# Recognizing a BFD-like [2Fe-2S]-binding domain with a nanobody

A surface that mixes acids, bases and aromatic rings poses an awkward problem: a binder must cover the nonpolar parts while replacing the water it strips from the polar ones. The site considered here, on a BFD-like [2Fe-2S]-binding domain-containing protein from Planctomycetota, sets glutamates and arginines close together among phenylalanines, serines and a glycine-rich loop.

Target sequence: MKPDDNLCLCFHVSRRKVEQFIRVEQPRRASELSQCFGAGTGCGWCRPFLQRLFDSSQPDSESLPEPERYQSDRQDYRQQQSGER

Starting nanobody: QVQLQESGGGTVQPGGSLKLSCSAAPEIASSISYMGWFRQAPGQEREFVAGIRLRSGSTYYADSVKGRFTISRDNAMNAVYLQMNSVKAEDTAVYYCAALLNLTSTSDAGWLFYWGQGTQVTVSS

Folding the sequences together gives this model.
């Protein structure tokens, strides 16, 4: 996942915007990333990846899935959420 | 019991201006850490518009509104405003006020907005 690829697909929040928010705002917990353009407040798929960036000492070097795999896995996640409920 | 109340919606001509307001109920006002605006047009998903972190005053804008909309807050920290300038047809939507409270230890609670009921903005010539 490159810096301009979207990490939050519900609100189109790029990895770069999340990393910049972490660096500038120094959030106290991962859920404060919801204040970054609403990241993680939609379907919830991106929350584990937001947590990974929050926990990292070097978020820009974190290994995140490539966009095609990321989008495909999110689609499966959303189908399971609607089908299981 | 209304937790957030929007006002100021209406019809405006393209290129015009409109100011939206959102006030928070007193029982949550001291706990609010973030307030913002989202919008939803017919047939579209809800999208982020603007937000402000109340402790730092940092502001965030969707690229589609940057330079045209301004989010601000009052001194009492229990109301926020969205000044909409140079409005376009694509700005037509229901605008929702949203707030995050400085709750808590639980991971899920920190990801959930309190929402207003919405106010309609229509950009029409």
């Amino acid at each position: 996942m490159k810096p301009d690829d979207n990490l939050c697909l519900c609100f189109h929040v790029s990895r770069r915007k999340v990393e910049q928010f972490i660096r500038v705002e120094q959030p106290r917990r991962a859920s404060e990333l919801s204040q970054c353009f609403g990241a993680g407040t939609g379907c919830g798929w991106c929350r584990p990846f937001l947590q990974r960036l929050f926990d990292s000492s070097q978020p820009d070097s974190e290994s995140l899935p490539e966009p095609e795999r990321y989008q495909s896995d999110r689609q499966d996640y959303r189908q399971q959420q609607s089908g299981e409920r | 019991q209304v937790q957030l109340q929007e006002s100021g919606g209406g019809t405006v001509q393209p290129g015009g201006s409109l100011k939206l307001s959102c006030s928070a109920a007193p029982e949550i006002a001291s706990s609010i850490s973030y307030m913002g605006w989202f919008r939803q047009a017919p047939g579209q998903e809800r999208e982020f518009v603007a937000g402000i972190r109340l402790r730092s005053g940092s502001t965030y804008y969707a690229d589609s509104v940057k330079g045209r909309f301004t989010i601000s807050r009052d001194n009492a920290m229990n109301a926020v405003y969205l000044q909409m300038n140079s409005v376009k047809a694509e700005d037509t939507a229901v605008y929702y006020c949203a707030a995050l409270l400085n709750l808590t230890s639980t991971s899920d609670a920190g990801w959930l907005f309190y929402w207003g009921q919405g106010t309609q903005v229509t950009v029409s010539s």

All structures and binding outcomes described here are computed rather than measured. Each variant is made from the running best, which at first is the starting nanobody.

## 1. S58R

Binder S58, in CDR2, hydrogen-bonds to target E25. Within the binding region, S58R is predicted to disfavor binding. The variant has no reliable modelled pose, so its contacts are unknown. Arginine could in principle pair with the glutamate, but it may be too long for a position from which serine already reaches. The edit is dropped.

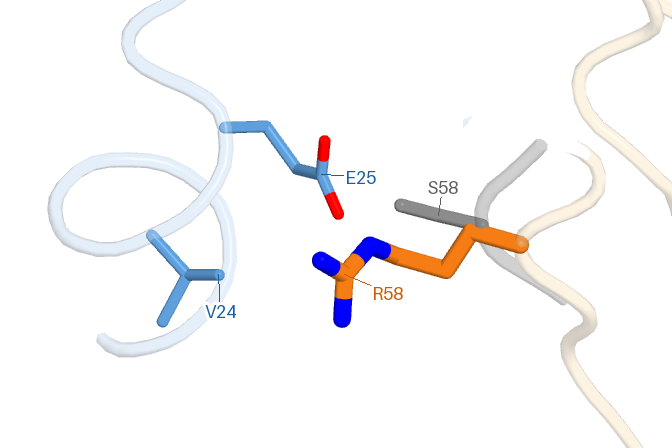
Binder edit S58R beside target V24 and E25, with the old side chain gray, the new one orange and target residues blue. Only one of the repeated predictions is pictured each time, with dashes for its possible hydrogen bonds; the description keeps to bonds found in a majority of the models.

## 2. R53N

Binder R53, in CDR2, lies against target F21, E25 and Q35, forms salt bridges with E25 and E32, and hydrogen-bonds to Q35. Next to the running best, the R53N variant is predicted to bind far worse. It cannot be placed on the target with confidence. Short, neutral asparagine probably can neither span the acids nor cover the neighboring ring, and R53 stays.

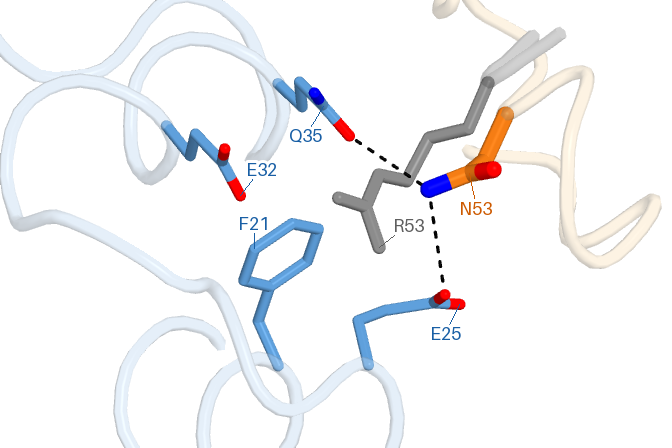
Binder edit R53N with target F21, E25, E32 and Q35.

## 3. W111N

Binder W111, in CDR3, nestles among target A30, S31, L33, S34, G40, R47 and L50. Taken on its own, W111N appears to disfavor predicted binding strongly. No dependable pose emerges. The likely cause is that a small amide cannot replace the broad, largely nonpolar face of an indole. W111 is retained.

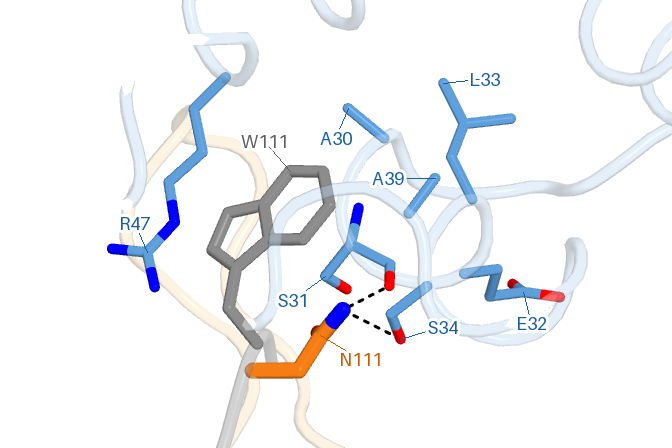
Binder edit W111N with target A30, S31, L33, S34 and R47.

## 4. R53Y, S58H, G110H and W111Y

These edits replace binder R53 and S58, both partners of target E25, together with the W111 indole and CDR3 residue G110, whose backbone hydrogen-bonds to target S34. Together they are computed to disfavor binding, and none is kept.

Y53 preserves the packing on target F21, E25 and Q35, but offers a hydrogen bond to E32 in place of the salt bridges. H58 still bonds to target E25, and H110 rests on target S31. Y111 bonds to the target's A30 backbone and covers part of the indole's patch, missing L33 and S34. Lost charge pairing and thinner packing are plausible costs, though they cannot be separated.

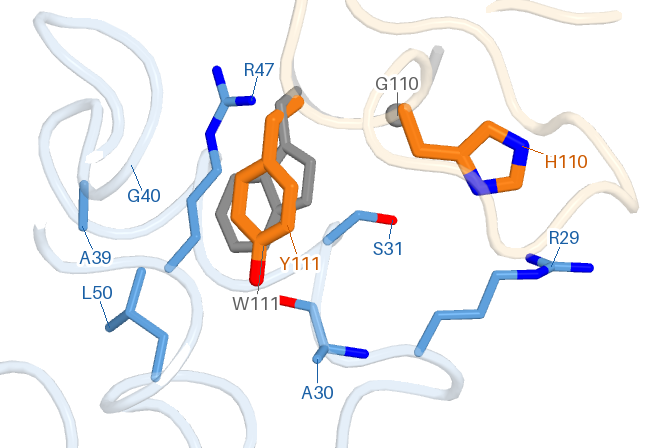
Binder edits W111Y and G110H with target A30, S31, G40, R47 and L50.

## 5. T106D

Binder T106, in CDR3, has no lasting contact with the target. Compared with the running best, the T106D variant is predicted to bind better. D106 only grazes target R29, so direct contacts explain little, although a negative charge may suit this arginine-rich side of the site. T106D is carried forward.

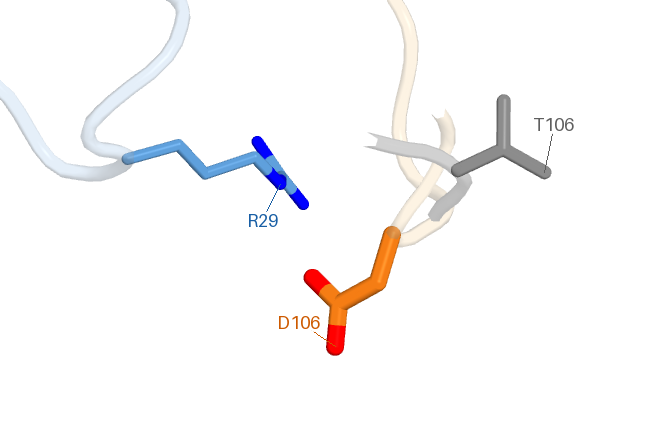
Binder edit T106D with target R29.

## 6. L100Q

Binder L100, in CDR3, rests against target S34. By itself, L100Q appears to favor binding in the prediction. Q100 hydrogen-bonds to the target's S31 backbone and to Q35, suggesting that an amide satisfies polar groups that leucine cannot.

Elsewhere, binder D108 gains a salt bridge with target R47. Target S34 now takes its backbone hydrogen bond from binder W111 instead of G110, and packs against binder F113 instead of W111. L100Q joins T106D in the running best.

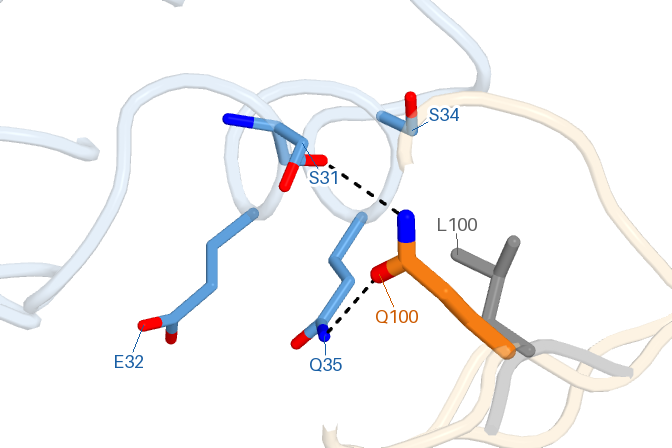
Binder edit L100Q with target S31, E32, S34 and Q35.

## 7. S105Y

Binder S105, in CDR3, makes no persistent target contact. S105Y has a neutral influence on predicted binding. The tyrosine merely brushes target R29 and probably buries too little surface to matter. The running best is unchanged.

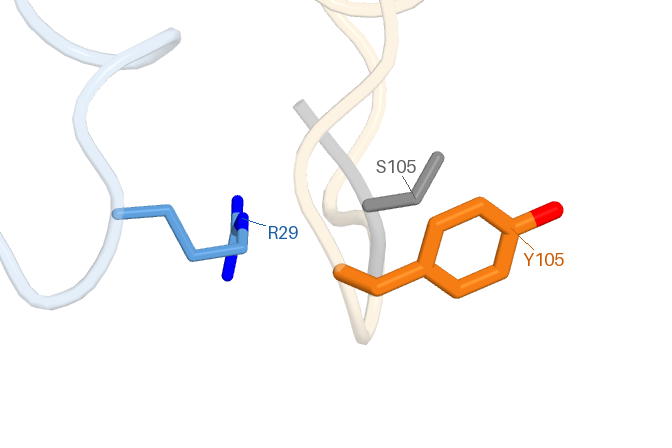
Binder edit S105Y with target R29.

## 8. N102D

Binder N102, in CDR3, lightly touches target R29. The N102D variant is expected to bind about as well as the running best. D102 forms salt bridges with target R28 and R29, but their attraction may only repay the cost of drawing the charges out of water. The edit is set aside.

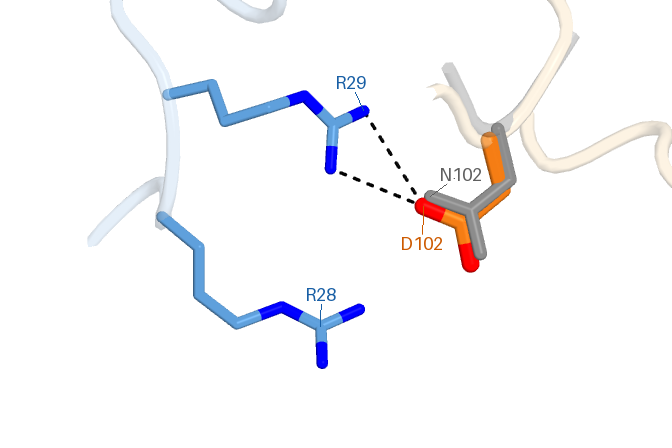
Binder edit N102D with target R28 and R29.

## 9. T104R

In the running best, CDR3 residue T104 just reaches target R29. Taken alone, T104R appears neutral for computed binding. R104 makes the same glancing contact, and its flexible side chain may have room to keep the positive charges apart. This variant is not adopted.

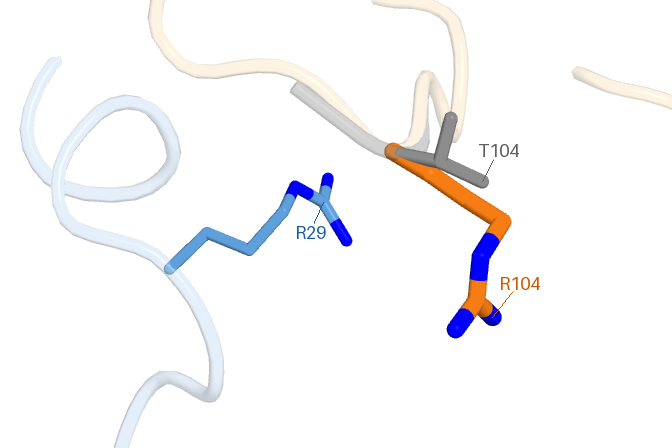
Binder edit T104R with target R29.

## 10. R53Y, Q100R, L101Y and D106W

Before these edits, binder R53 bridges target E25 and E32, and Q100 bonds to target S31 and Q35. Further along CDR3, L101 skims target R29, while D106 now has no stable contact. The combination is predicted to disfavor binding strongly and is discarded.

Y53 again keeps the packing without the salt bridges. R100 hydrogen-bonds to target S31 and S34 but brings positive charge near R29, and neither Y101 nor W106 settles on the target. Binder R55 gains a salt bridge with target E32, while binder S33 and W111 lose their hydrogen bonds. The changes at 53 and 100 are the likeliest causes, though neither is isolated.

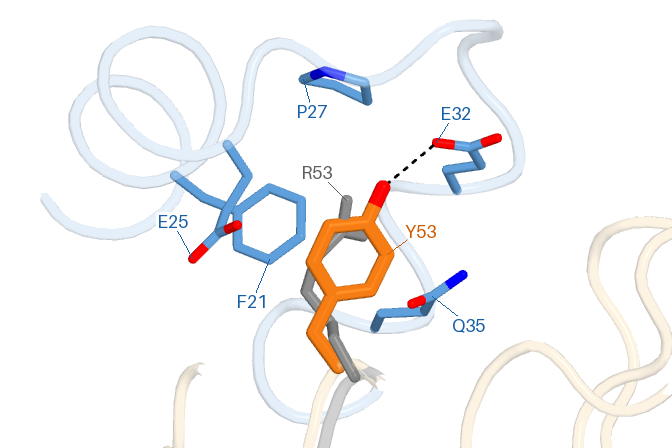
Binder edit R53Y with target F21, E25, E32 and Q35.

## 11. S33A, L103W, D106Y and W111N

Binder S33, in CDR1, hydrogen-bonds to target Q35. In CDR3, L103 grazes target R29, D106 lacks a steady partner, and W111 covers target A30, S31, L33, R47 and L50. Next to the running best, this variant is predicted to bind about equally well, and it is not carried forward.

N111 leaves the target, but Y106 lies on target A30, S31 and R47 and bonds to the A30 backbone. Binder L112 meets target T41 and R47, and the T104 backbone bonds to target S31. A33 and W103 make only faint contact, and binder D108 loses its salt bridge. Since W111N alone is so costly in variant 3, the rearranged loop seems to compensate, perhaps by supplying a ring from another position.

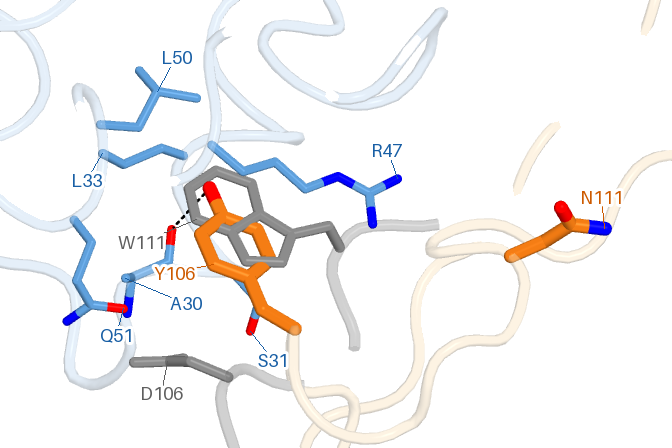
Binder edits W111N and D106Y, with the old binder laid onto the new pose, beside target A30, S31, L33, R47 and L50.

## 12. S56G, N102D, T104R and G110A

All these binder positions lie at the margin: S56 in CDR2 brushes target E25, N102 and T104 brush target R29, and G110 brushes target S31. Taken as a set, the edits appear to favor predicted binding, and the variant becomes the running best.

The contacts do not explain the gain. G56 has no steady partner, D102 and A110 touch as lightly as their predecessors, and R104 sits near the like charge of target R29. N102D and T104R are each neutral alone, so the benefit may come from their combination or from altered loop flexibility at 56 or 110.

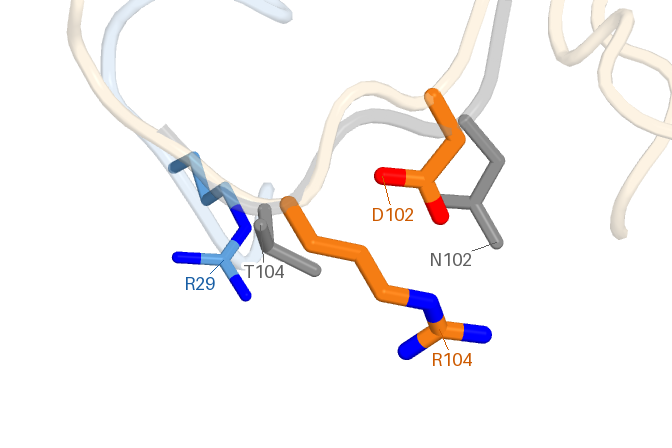
Binder edits T104R and N102D with target R29.

## 13. R53T, R104Y, D108E and A110L

Binder R53 pairs with target E25 and E32, and D108 with target R47. R104 lies near target R29, and A110 skims target S31. Together the edits are modelled to disfavor binding, and the running best stands.

T53 scarcely reaches target E25 and Q35. E108 keeps the salt bridge, Y104 makes no lasting contact, and L110 touches only lightly. Binder D102 gains a bridge to target R29, while W111 loses target L33. Removal of R53 is the probable cause, consistent with variant 2, though the other edits may contribute.

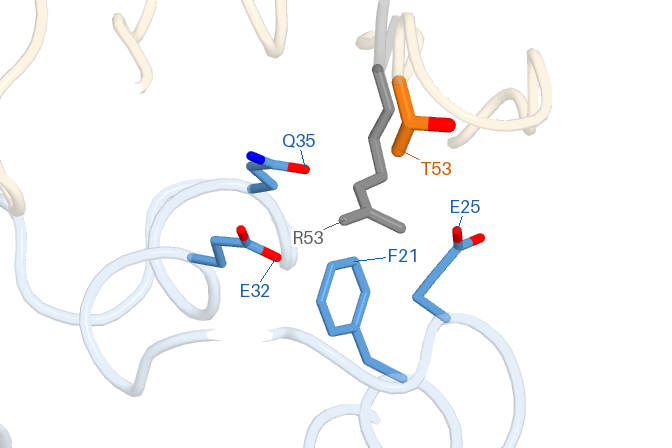
Binder edit R53T with target F21, E25, E32 and Q35.

## 14. Y60N

Binder Y60, in CDR2, leans on target F21, E25 and F37 and hydrogen-bonds to E25. Against the running best, the Y60N variant is predicted to bind worse. N60 still meets target F37 and bonds to the Q35 backbone, but loses F21 and E25. Binder Y34 and R53 also gain bonds to the target backbone, yet these apparently cannot replace a ring that spans both phenylalanines and offers a hydroxyl to the acid. Y60 stays.

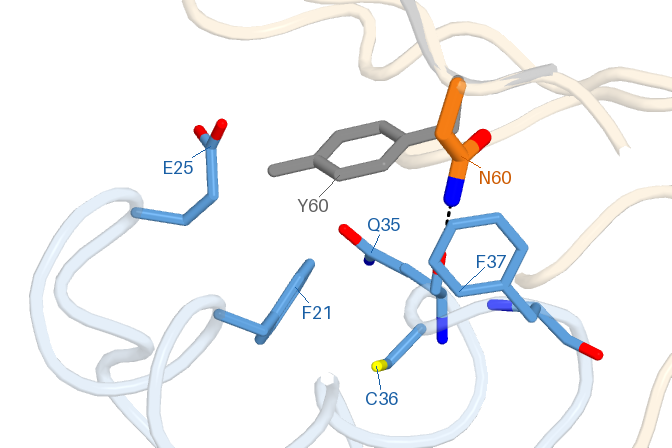
Binder edit Y60N with target F21, E25, Q35 and F37.

## 15. R104S

Binder R104 holds its positive charge close to target R29. On its own, R104S appears neutral for predicted binding. The S104 backbone hydrogen-bonds to target R29, and binder D106 settles against target R29 and A30, bonding to the latter's backbone. Threonine, arginine and serine fare similarly here, which suggests that this side chain matters little. R104 remains.

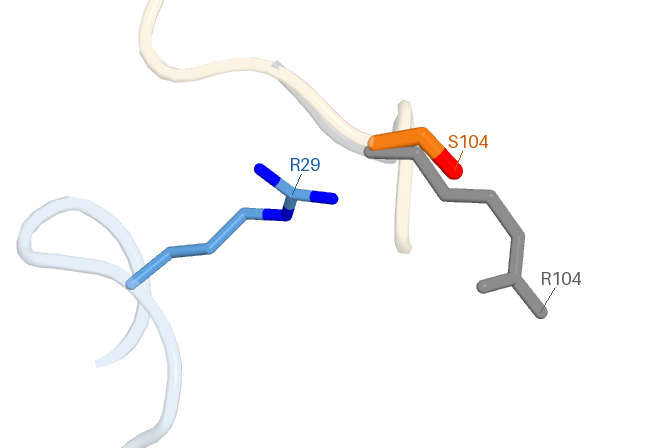
Binder edit R104S with target R29.

## 16. Y34H

Binder Y34, in CDR1, lies against target Q35. Y34H is predicted to disfavor binding and is not kept. H34 still meets target Q35, while in CDR3, D102 and R104 engage target R29, the S105 backbone bonds to target S31, and W111 loses target L33. The smaller, more polar ring may support the interface less well, but the contacts give no clear reason.

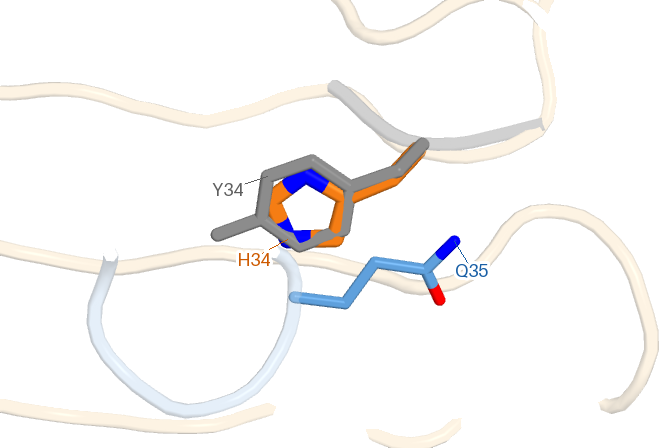
Binder edit Y34H with target Q35.

## The resulting design

The overall best is variant 12, which carries S56G, L100Q, N102D, T104R, T106D and G110A. It is predicted to bind far better than the starting nanobody, and its interface is modelled with confidence.

Final sequence: QVQLQESGGGTVQPGGSLKLSCSAAPEIASSISYMGWFRQAPGQEREFVAGIRLRGGSTYYADSVKGRFTISRDNAMNAVYLQMNSVKAEDTAVYYCAAQLDLRSDSDAAWLFYWGQGTQVTVSS

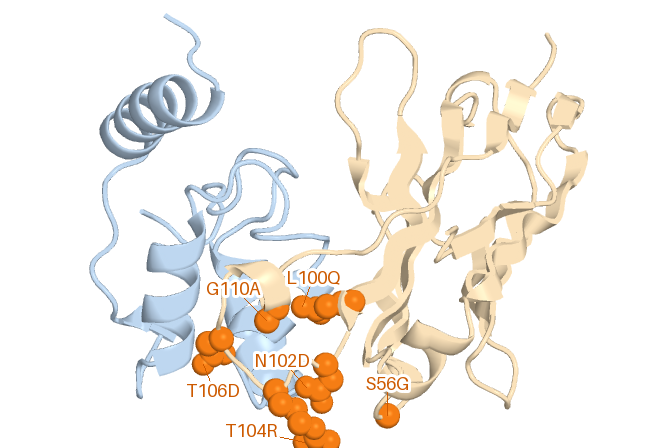
The whole final complex, with the target pale blue, the binder pale orange and side chains that differ from the start as orange spheres.

## What this target wants from a binder

In CDR2, the predictions favor arginine at 53 to bridge target E25 and E32, tyrosine at 60 to cover target F21 and F37, and a small hydrogen-bond donor at 58. In CDR3, they favor glutamine at 100 for target S31 and Q35, and a large aromatic group on the patch around target A30 and R47. Binder W111 supplies that group, although Y106 may stand in within a rearranged loop. Tyrosine at 34 and aspartate at 106 are also favored, for less evident reasons.

Binder F38, F48 and F113 add packing around target F11, F37 and G38 but are untested, and binder D108 pairs with target R47.

The predictions argue against shortening the binder side chains at 53 or 60, placing arginine at 58 or histidine at 34, and removing the ring at 111 without a substitute. Single edits at 102, 104 and 105, on the rim near target R29, change predicted binding little, even when they add salt bridges.